# Fitting an Antibody to the Surface of CopZ

The bacterial copper chaperone CopZ poses a problem of polar recognition. Its helices and adjoining loops present acidic and basic side chains close together, and a binder must compensate for the water it strips from them. Here the binder is an antibody Fv. Every structure and binding outcome below is computed, and none has been measured.

Target: MATVTLKVEGMSCNHCKEAVEGSLKKLPGVKSAVVDLDAKTATVTYEEGAVSVDQMKKAVEDQGYDVV

Starting design: VH: QVQLVQSGAEVKKPGSSVKVSCKASGYTSKILRIHWVRQAPGQGLEWIGYIRTRYGDTEYNQNFKDKATITADESTNTAYMELSSLRSEDTAFYFCARFFHQGLYWGQGTTVTVSS VL: DIQLTQSPSSLSASVGDRVTMSCKSSQSLKYNGNKGNALAWYQQKPGKAPKLLIYWVDNLESGVPSRFSGSGSGTDFTLTISSLQPEDIATYYCHQHVSGHTFGGGTKLEIK

This is the structural model for those sequences.
Amino acid sequence: MATVTLKVEGMSCNHCKEAVEGSLKKLPGVKSAVVDLDAKTATVTYEEGAVSVDQMKKAVEDQGYDVV
Amino acid sequence: QVQLVQSGAEVKKPGSSVKVSCKASGYTSKILRIHWVRQAPGQGLEWIGYIRTRYGDTEYNQNFKDKATITADESTNTAYMELSSLRSEDTAFYFCARFFHQGLYWGQGTTVTVSS
Amino acid sequence: DIQLTQSPSSLSASVGDRVTMSCKSSQSLKYNGNKGNALAWYQQKPGKAPKLLIYWVDNLESGVPSRFSGSGSGTDFTLTISSLQPEDIATYYCHQHVSGHTFGGGTKLEIK
Repeated sequence: MATVTLKVEGMSCNHCKEAVEGSLKKLPGVKSAVVDLDAKTATVTYEEGAVSVDQMKKAVEDQGYDVV
Repeated sequence: QVQLVQSGAEVKKPGSSVKVSCKASGYTSKILRIHWVRQAPGQGLEWIGYIRTRYGDTEYNQNFKDKATITADESTNTAYMELSSLRSEDTAFYFCARFFHQGLYWGQGTTVTVSS
Repeated sequence: DIQLTQSPSSLSASVGDRVTMSCKSSQSLKYNGNKGNALAWYQQKPGKAPKLLIYWVDNLESGVPSRFSGSGSGTDFTLTISSLQPEDIATYYCHQHVSGHTFGGGTKLEIK
């Protein structure tokens, strides 16, 4: 298991948090995804080799947010 | 604050093509998703497609897949839309917009006029 | 494809009136893995680009006057202006991003 923290711009409400967490949790190999609206982060726990950080960034960006 | 600045108005003859640019400025982050939207005179908004500038991948409204080609140059923070085989029905305002924060933030628009 | 139908197509009201307009979706706009609905509202003044008013059904964009509000869920959504002002003359569009991107046909608002 590995953990990565993504910096995400544009999240301002609980629906934003839910959209980002939901899109990340749908990726194969993701065990958890937790958004911190105040810190502007998404922390993802995942199986190495089952999902890449680029796939995570793409999933977040598809929701209309920027991964810095 | 990101601003989208589009290239100027174009007057074209039927059968020609046009390429409209959309440059992001005033914000230090790279633009990531740029959408294109058409508005014919006196009509509503019609989504054309988008590009993810980091990946270069695109998605098109089925009605435009043979009309529009969307590209980007990430190094200049610029997206492009080319319209081919222009017809008088392609006369419209063309907007680019950044999809961010669950909404679209629009450029100023580019008028494309197709007339003989 | 998700179709959005806005009604009425045009609307005339007086300054100070409460104005409502409808956006109806051919499919639920409830986003998978989320309880929210992926619907936004835009204001477009003549000769100008559209401006984001509301995202996620009922969240006001920064700088949008509090007289604007949104409501609804599933397939039925409403934009409300609590007290119409002269500067609210515009066409209003709804927009979905659950599957592709679709705009409603617009509601043109005029002041009597």

Numbering runs sequentially along each chain and follows no antibody scheme. Antibody residues are marked heavy or light, and all others belong to CopZ. Each round mutates the parent sequence, meaning the best design so far.

## Light CDR1 and heavy CDR3

Round 1 mutates light Gly33 to Phe, and predicted binding to CopZ is higher. The glycine makes no consistent contact, whereas the ring lies against Ala19, Gly22, Ser23, Lys26 and Gln63. The small residues of this helical patch probably leave room for a broad nonpolar group. The mutation is kept.

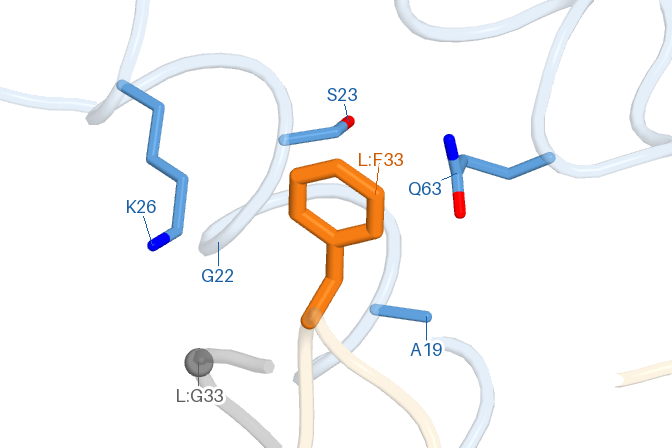
Light Gly33 to Phe beside Ala19, Gly22, Ser23, Lys26 and Gln63, with the old residue gray, the new one orange and target residues blue. Throughout, dashed lines are the polar contacts of just the one model drawn; the text goes by what most predictions agree on, which may be fewer bonds.

Round 2 combines heavy Phe99 to Tyr with light Gly36 to Asn. Against the parent sequence, the variant loses heavily on predicted affinity. The original residues rest against Gly64 and graze His15, respectively. Both mutations add polar groups, but the complex cannot be modelled reliably, so the cause is unclear.

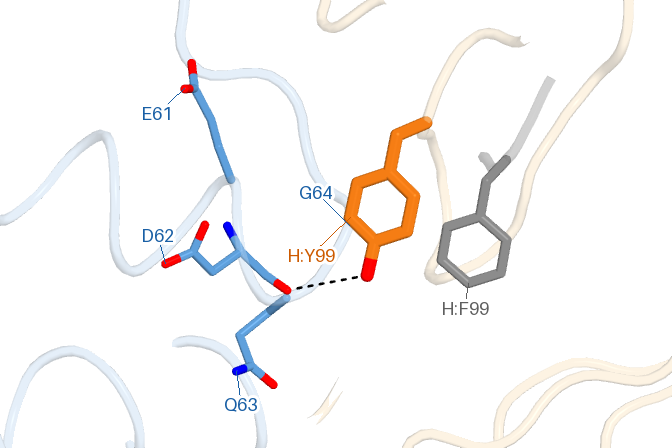
Heavy Phe99 to Tyr near Glu61, Asp62, Gln63 and Gly64.

Round 3 pairs heavy Phe99 to Gly with light Phe33 to Glu. In the modelled complex, the variant binds far less favorably than the parent sequence. No dependable arrangement emerges, although removing the rings that cover Gly64 and the patch around Gly22 plausibly costs buried surface.

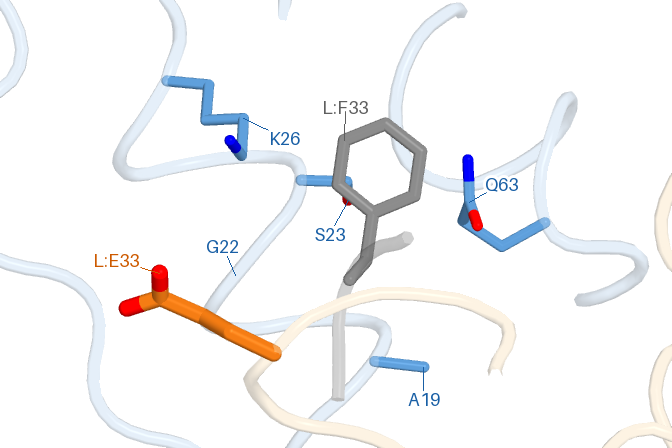
Light Phe33 to Glu, overlaid on the parent's pose, with Ala19, Gly22, Ser23, Lys26 and Gln63.

When round 4 applies heavy Phe99 to Gln and light Tyr55 to Lys, binding is expected to weaken. The glutamine only brushes Gly64, and the lysine, in the framework, loses the tyrosine's hydrogen bond to Ser12. Heavy Arg98 and heavy Phe100 also lose contact with Asp66, suggesting a disturbance along heavy CDR3.

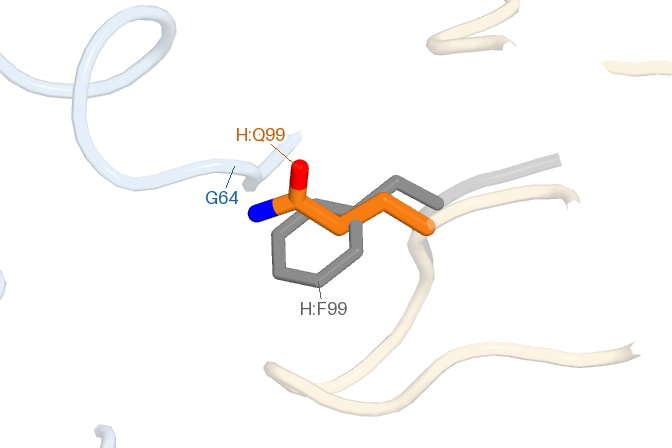
Heavy Phe99 to Gln beside Gly64.

## Heavy CDR2 and the loops around Gly10 and Gly64

Round 5 introduces heavy Tyr55 to Trp and light Gly36 to Leu, and their predicted effect is to improve binding. In heavy CDR2, tryptophan trades a hydrogen bond to Glu61 for packing against Lys57 and Lys58, whose hydrocarbon stems suit an aromatic face. The leucine covers His15, Glu18 and Ala19, where glycine scarcely reaches His15. Either could supply the gain, and both are kept.

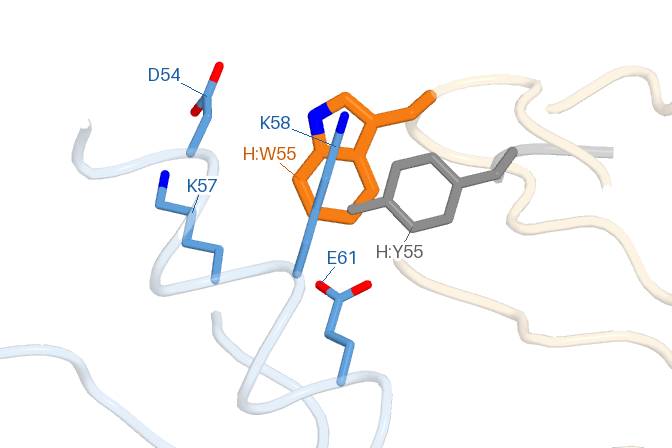
Heavy Tyr55 to Trp with Asp54, Lys57, Lys58 and Glu61.

Round 6 changes heavy Arg52 to Tyr and heavy His101 to Asn. The predicted outcome for binding is a steep decline. In the parent, the arginine forms a salt bridge with Asp62, while the histidine hydrogen-bonds to Ser12 and the backbones of Gly10 and Gly64. These links may be disrupted, but the variant's placement is too uncertain to tell.

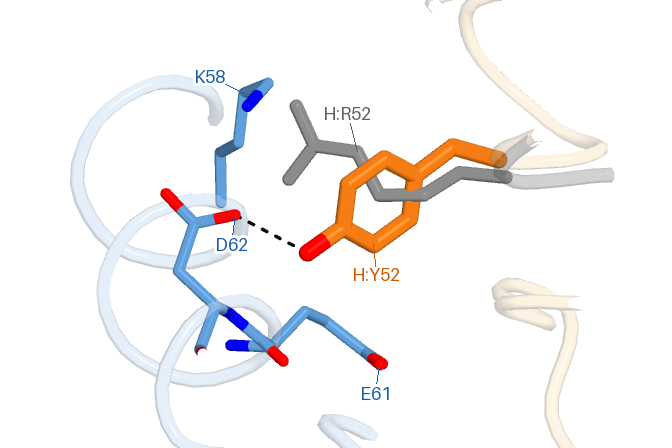
Heavy Arg52 to Tyr near Lys58, Glu61 and Asp62.

For heavy Arg54 to Lys with heavy Phe100 to Trp, in round 7, predicted binding is lower. Tryptophan retains the phenylalanine's contacts with Gly10 and Asp66. Lysine, however, keeps neither the salt bridge to Glu61 nor the hydrogen bond to the Val67 backbone. Arginine's branched tip may matter here beyond its charge.

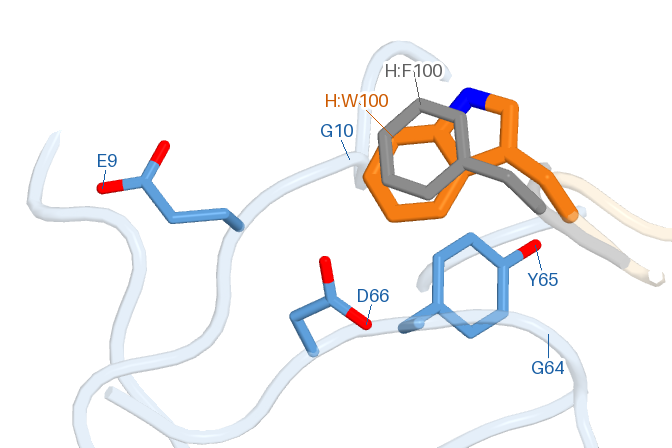
Heavy Phe100 to Trp with Glu9, Gly10, Gly64, Tyr65 and Asp66.

Round 8 joins heavy His101 to Trp with light Trp56 to Phe. Against the parent sequence, the variant loses by a wide margin on computed affinity. The new tryptophan meets Cys16, Ala19 and Tyr65 but gives up the hydrogen bonds to Gly10 and Ser12. The smaller ring in light CDR2 loses His15, Cys16 and Ala19, and the antibody shifts on the target.

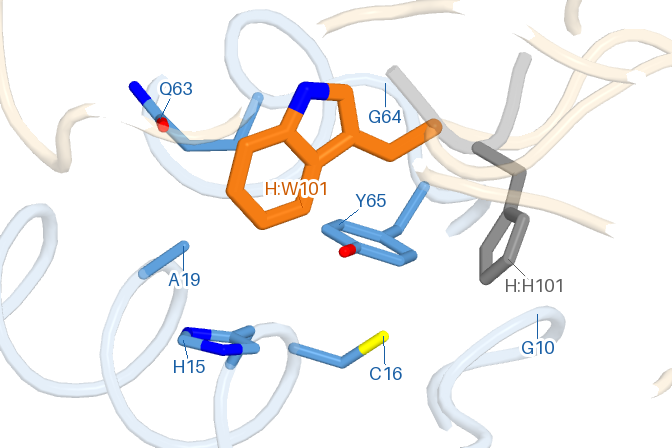
Heavy His101 to Trp among Gly10, Cys16, Ala19, Gly64 and Tyr65.

## The acidic patch and the His15 helix

Round 9 makes the mutations heavy Leu32 to Arg and light Asn34 to Ser. In the modelled complex, the variant binds more favorably than the parent sequence. The leucine in heavy CDR1 has no stable contact by this stage, whereas arginine forms a salt bridge with Glu61, lies against Asp66 and hydrogen-bonds to the Val67 backbone. Serine settles against Glu18, which asparagine only grazes. Complementary charge is a plausible explanation, though the two effects are not separated. Both mutations are kept.

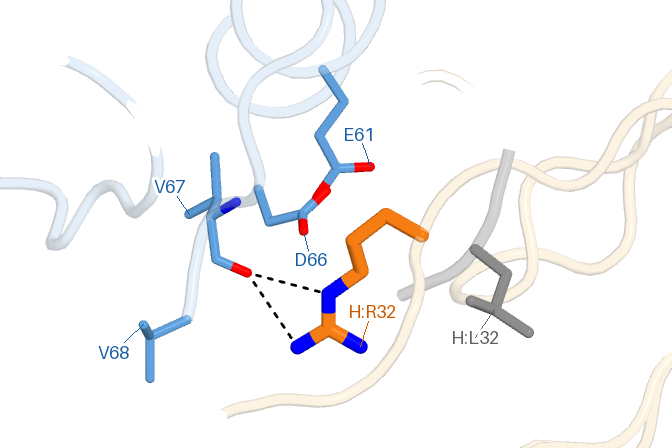
Heavy Leu32 to Arg with Glu61, Asp66, Val67 and Val68.

When round 10 applies heavy Arg54 to Asn and heavy His101 to Pro, binding is expected to weaken. Asparagine offers Glu61 a hydrogen bond in place of a salt bridge and loses Val67. Proline, which has no hydrogen-bond donor, touches Tyr65 but keeps none of the bonds to Gly10, Ser12 and Gly64.

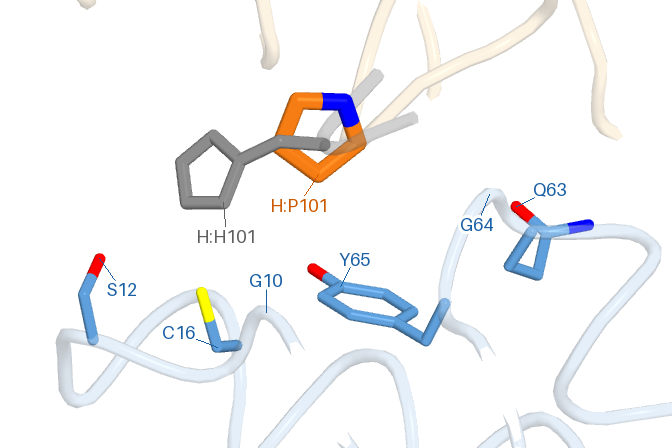
Heavy His101 to Pro among Gly10, Ser12, Cys16, Gly64 and Tyr65.

Round 11 introduces heavy Arg33 to Tyr and heavy Arg98 to Tyr, and their predicted effect is to reduce binding sharply. Salt bridges to Asp62 and Asp66 give way to packing and a hydrogen bond, respectively, and heavy Arg32 loses contacts too. Removing two positive charges probably leaves the acidic patch poorly compensated.

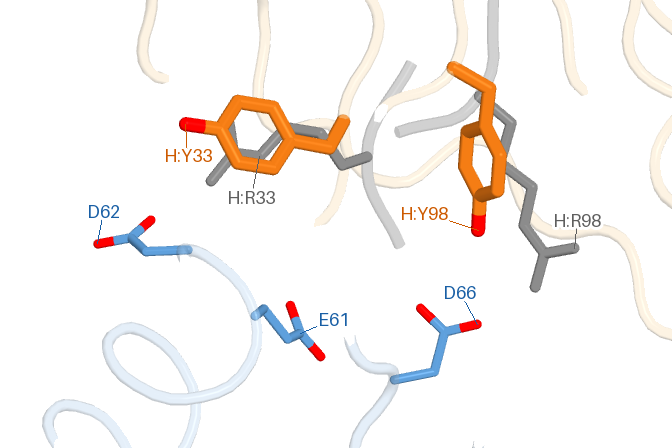
Heavy Arg33 to Tyr and heavy Arg98 to Tyr with Glu61, Asp62 and Asp66.

Round 12 changes heavy Phe99 to Val and light Leu36 to Asn. The predicted outcome for binding is a large decline. Local contacts do not explain it, since valine still meets Gly64 and asparagine even adds a hydrogen bond to His15. Elsewhere, heavy Trp55 loses Asp54 and heavy Phe100 loses Asp66, which may contribute.

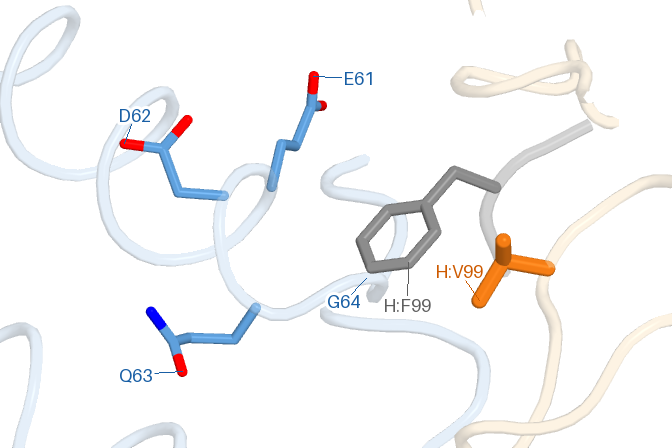
Heavy Phe99 to Val near Glu61, Asp62, Gln63 and Gly64.

For light Tyr31 to Met with light Leu36 to Trp, in round 13, predicted binding is about steady. Methionine skims Gln63 as tyrosine does, while tryptophan stays against His15 and adds a hydrogen bond to Glu18. There appears to be room for a larger side chain here, but the parent sequence is retained.

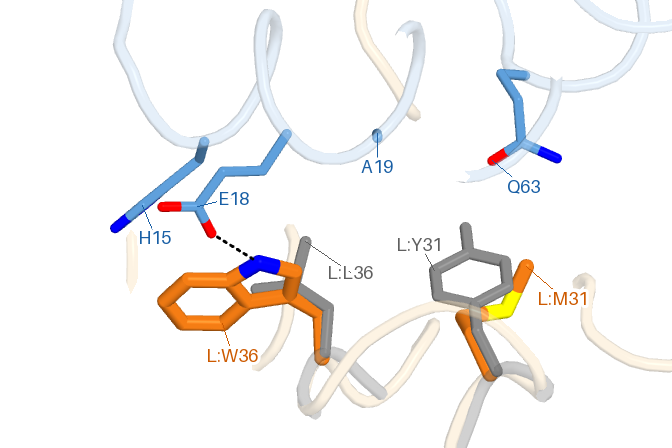
Light Leu36 to Trp and light Tyr31 to Met with His15, Glu18, Ala19 and Gln63.

Round 14 combines heavy Arg33 to Asn with heavy Leu104 to Phe. Against the parent sequence, the variant wins on predicted affinity. Asparagine replaces the salt bridge to Asp62 with a hydrogen bond, and heavy Tyr50 now engages the same aspartate. Heavy Arg32 gains a salt bridge to Asp66 as heavy Arg98 loses one. Neither residue at heavy 104 contacts CopZ consistently, so any effect there is presumably indirect. Both mutations are kept.

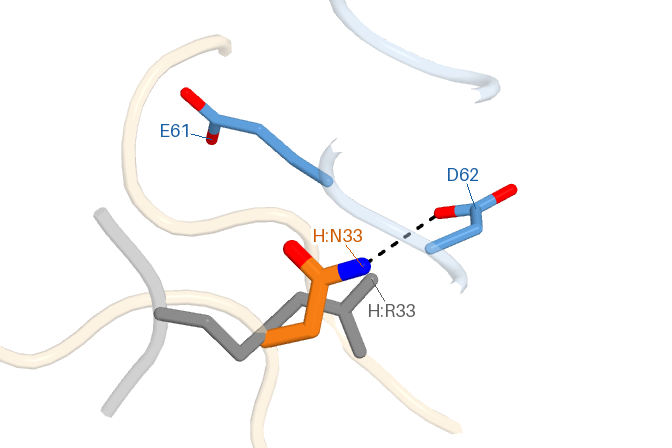
Heavy Arg33 to Asn beside Glu61 and Asp62.

## The surface around Gln63 and Lys26

Round 15 mutates heavy Phe100 to Leu alone. In the modelled complex, the variant binds more favorably than the parent sequence. Phenylalanine rests against Gly64, yet leucine only brushes Gln63 and Gly64, so its own contacts do not explain the gain. The smaller residue may let others settle, as heavy Arg54 now fits against Glu61 and light Tyr31 against Gln63. The mutation is kept.

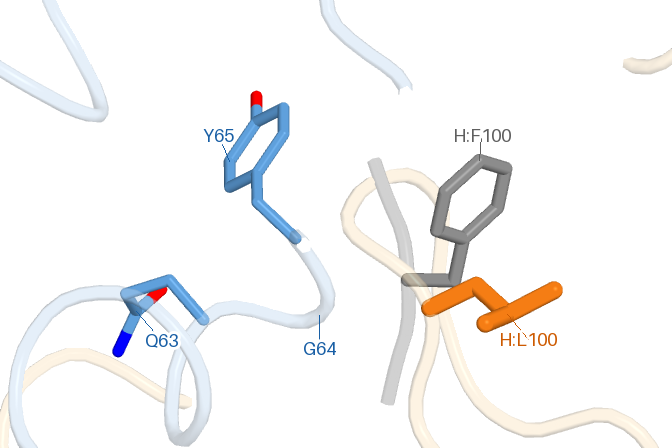
Heavy Phe100 to Leu with Gln63, Gly64 and Tyr65.

When round 16 applies heavy Ile31 to Leu and heavy Phe99 to Pro, binding is expected to persist almost unchanged. Heavy position 31 has no regular partner before or after, and proline meets Gly64 where phenylalanine meets Gln63. An aromatic ring thus seems dispensable at heavy 99 in this background. Neither mutation is kept.

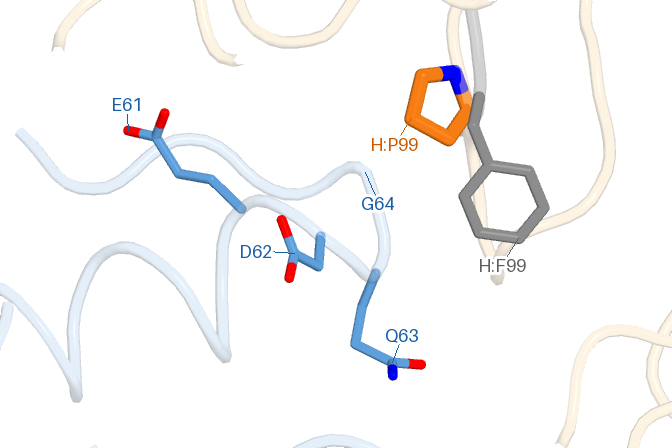
Heavy Phe99 to Pro near Glu61, Asp62, Gln63 and Gly64.

Round 17 introduces light Asn32 to Pro and light Val98 to Asn, which do essentially nothing to predicted binding. Proline keeps contact with Lys26 but loses Gly22, and the light CDR3 residue just reaches Lys26 in either form. The parent sequence stands.

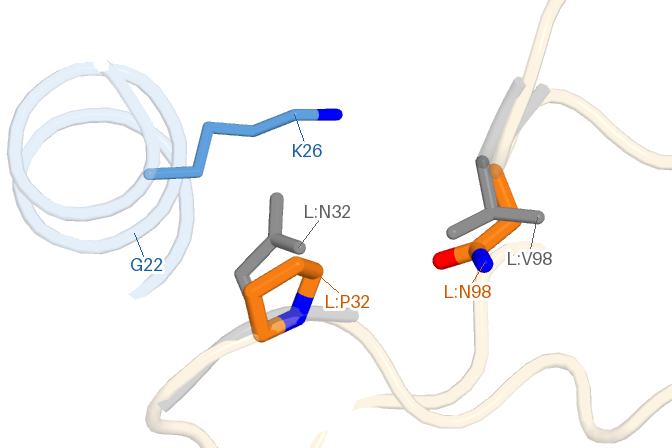
Light Asn32 to Pro and light Val98 to Asn with Gly22 and Lys26.

## The whole interface

The best design comes from round 15. It is predicted to bind far better than the starting design, and its interface is modelled with confidence. Its heavy chain carries Leu32 to Arg, Arg33 to Asn, Tyr55 to Trp, Phe100 to Leu and Leu104 to Phe. Its light chain carries Gly33 to Phe, Asn34 to Ser and Gly36 to Leu.

Final design: VH: QVQLVQSGAEVKKPGSSVKVSCKASGYTSKIRNIHWVRQAPGQGLEWIGYIRTRWGDTEYNQNFKDKATITADESTNTAYMELSSLRSEDTAFYFCARFLHQGFYWGQGTTVTVSS VL: DIQLTQSPSSLSASVGDRVTMSCKSSQSLKYNFSKLNALAWYQQKPGKAPKLLIYWVDNLESGVPSRFSGSGSGTDFTLTISSLQPEDIATYYCHQHVSGHTFGGGTKLEIK

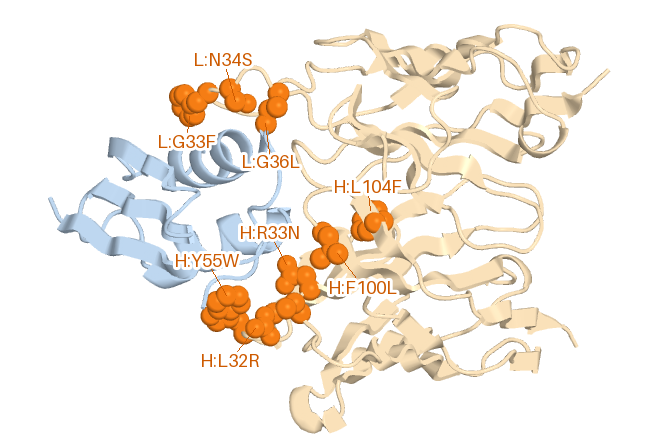
The final complex, with CopZ pale blue, the antibody pale orange and side chains that differ from the start as orange spheres.

The predictions favor positive charge and hydrogen-bond donors opposite CopZ's acidic patch. Arginines at heavy 32, 52, 54 and 98 pair with Glu61, Asp62 and Asp66, while neutral heavy Asn33 and heavy Tyr50 also engage Asp62. Along the helices, they favor bulky nonpolar groups: heavy Trp55 over Lys57 and Lys58, and light Leu36 and light Trp56 over His15 and Ala19. The clearest preferences, each tested alone, are leucine over phenylalanine at heavy 100 and phenylalanine over glycine at light 33, although that ring ends up against Lys25.

The cautions are less certain because they come from paired mutations. The predictions disfavor replacing heavy His101 or heavy Arg54, shrinking light Trp56, exchanging both heavy Arg33 and heavy Arg98 for tyrosine, and placing glutamate at light 33, asparagine at light 36 or lysine at light 55. At heavy 99, phenylalanine remains the safer choice, with proline the only tested replacement that leaves predicted binding intact.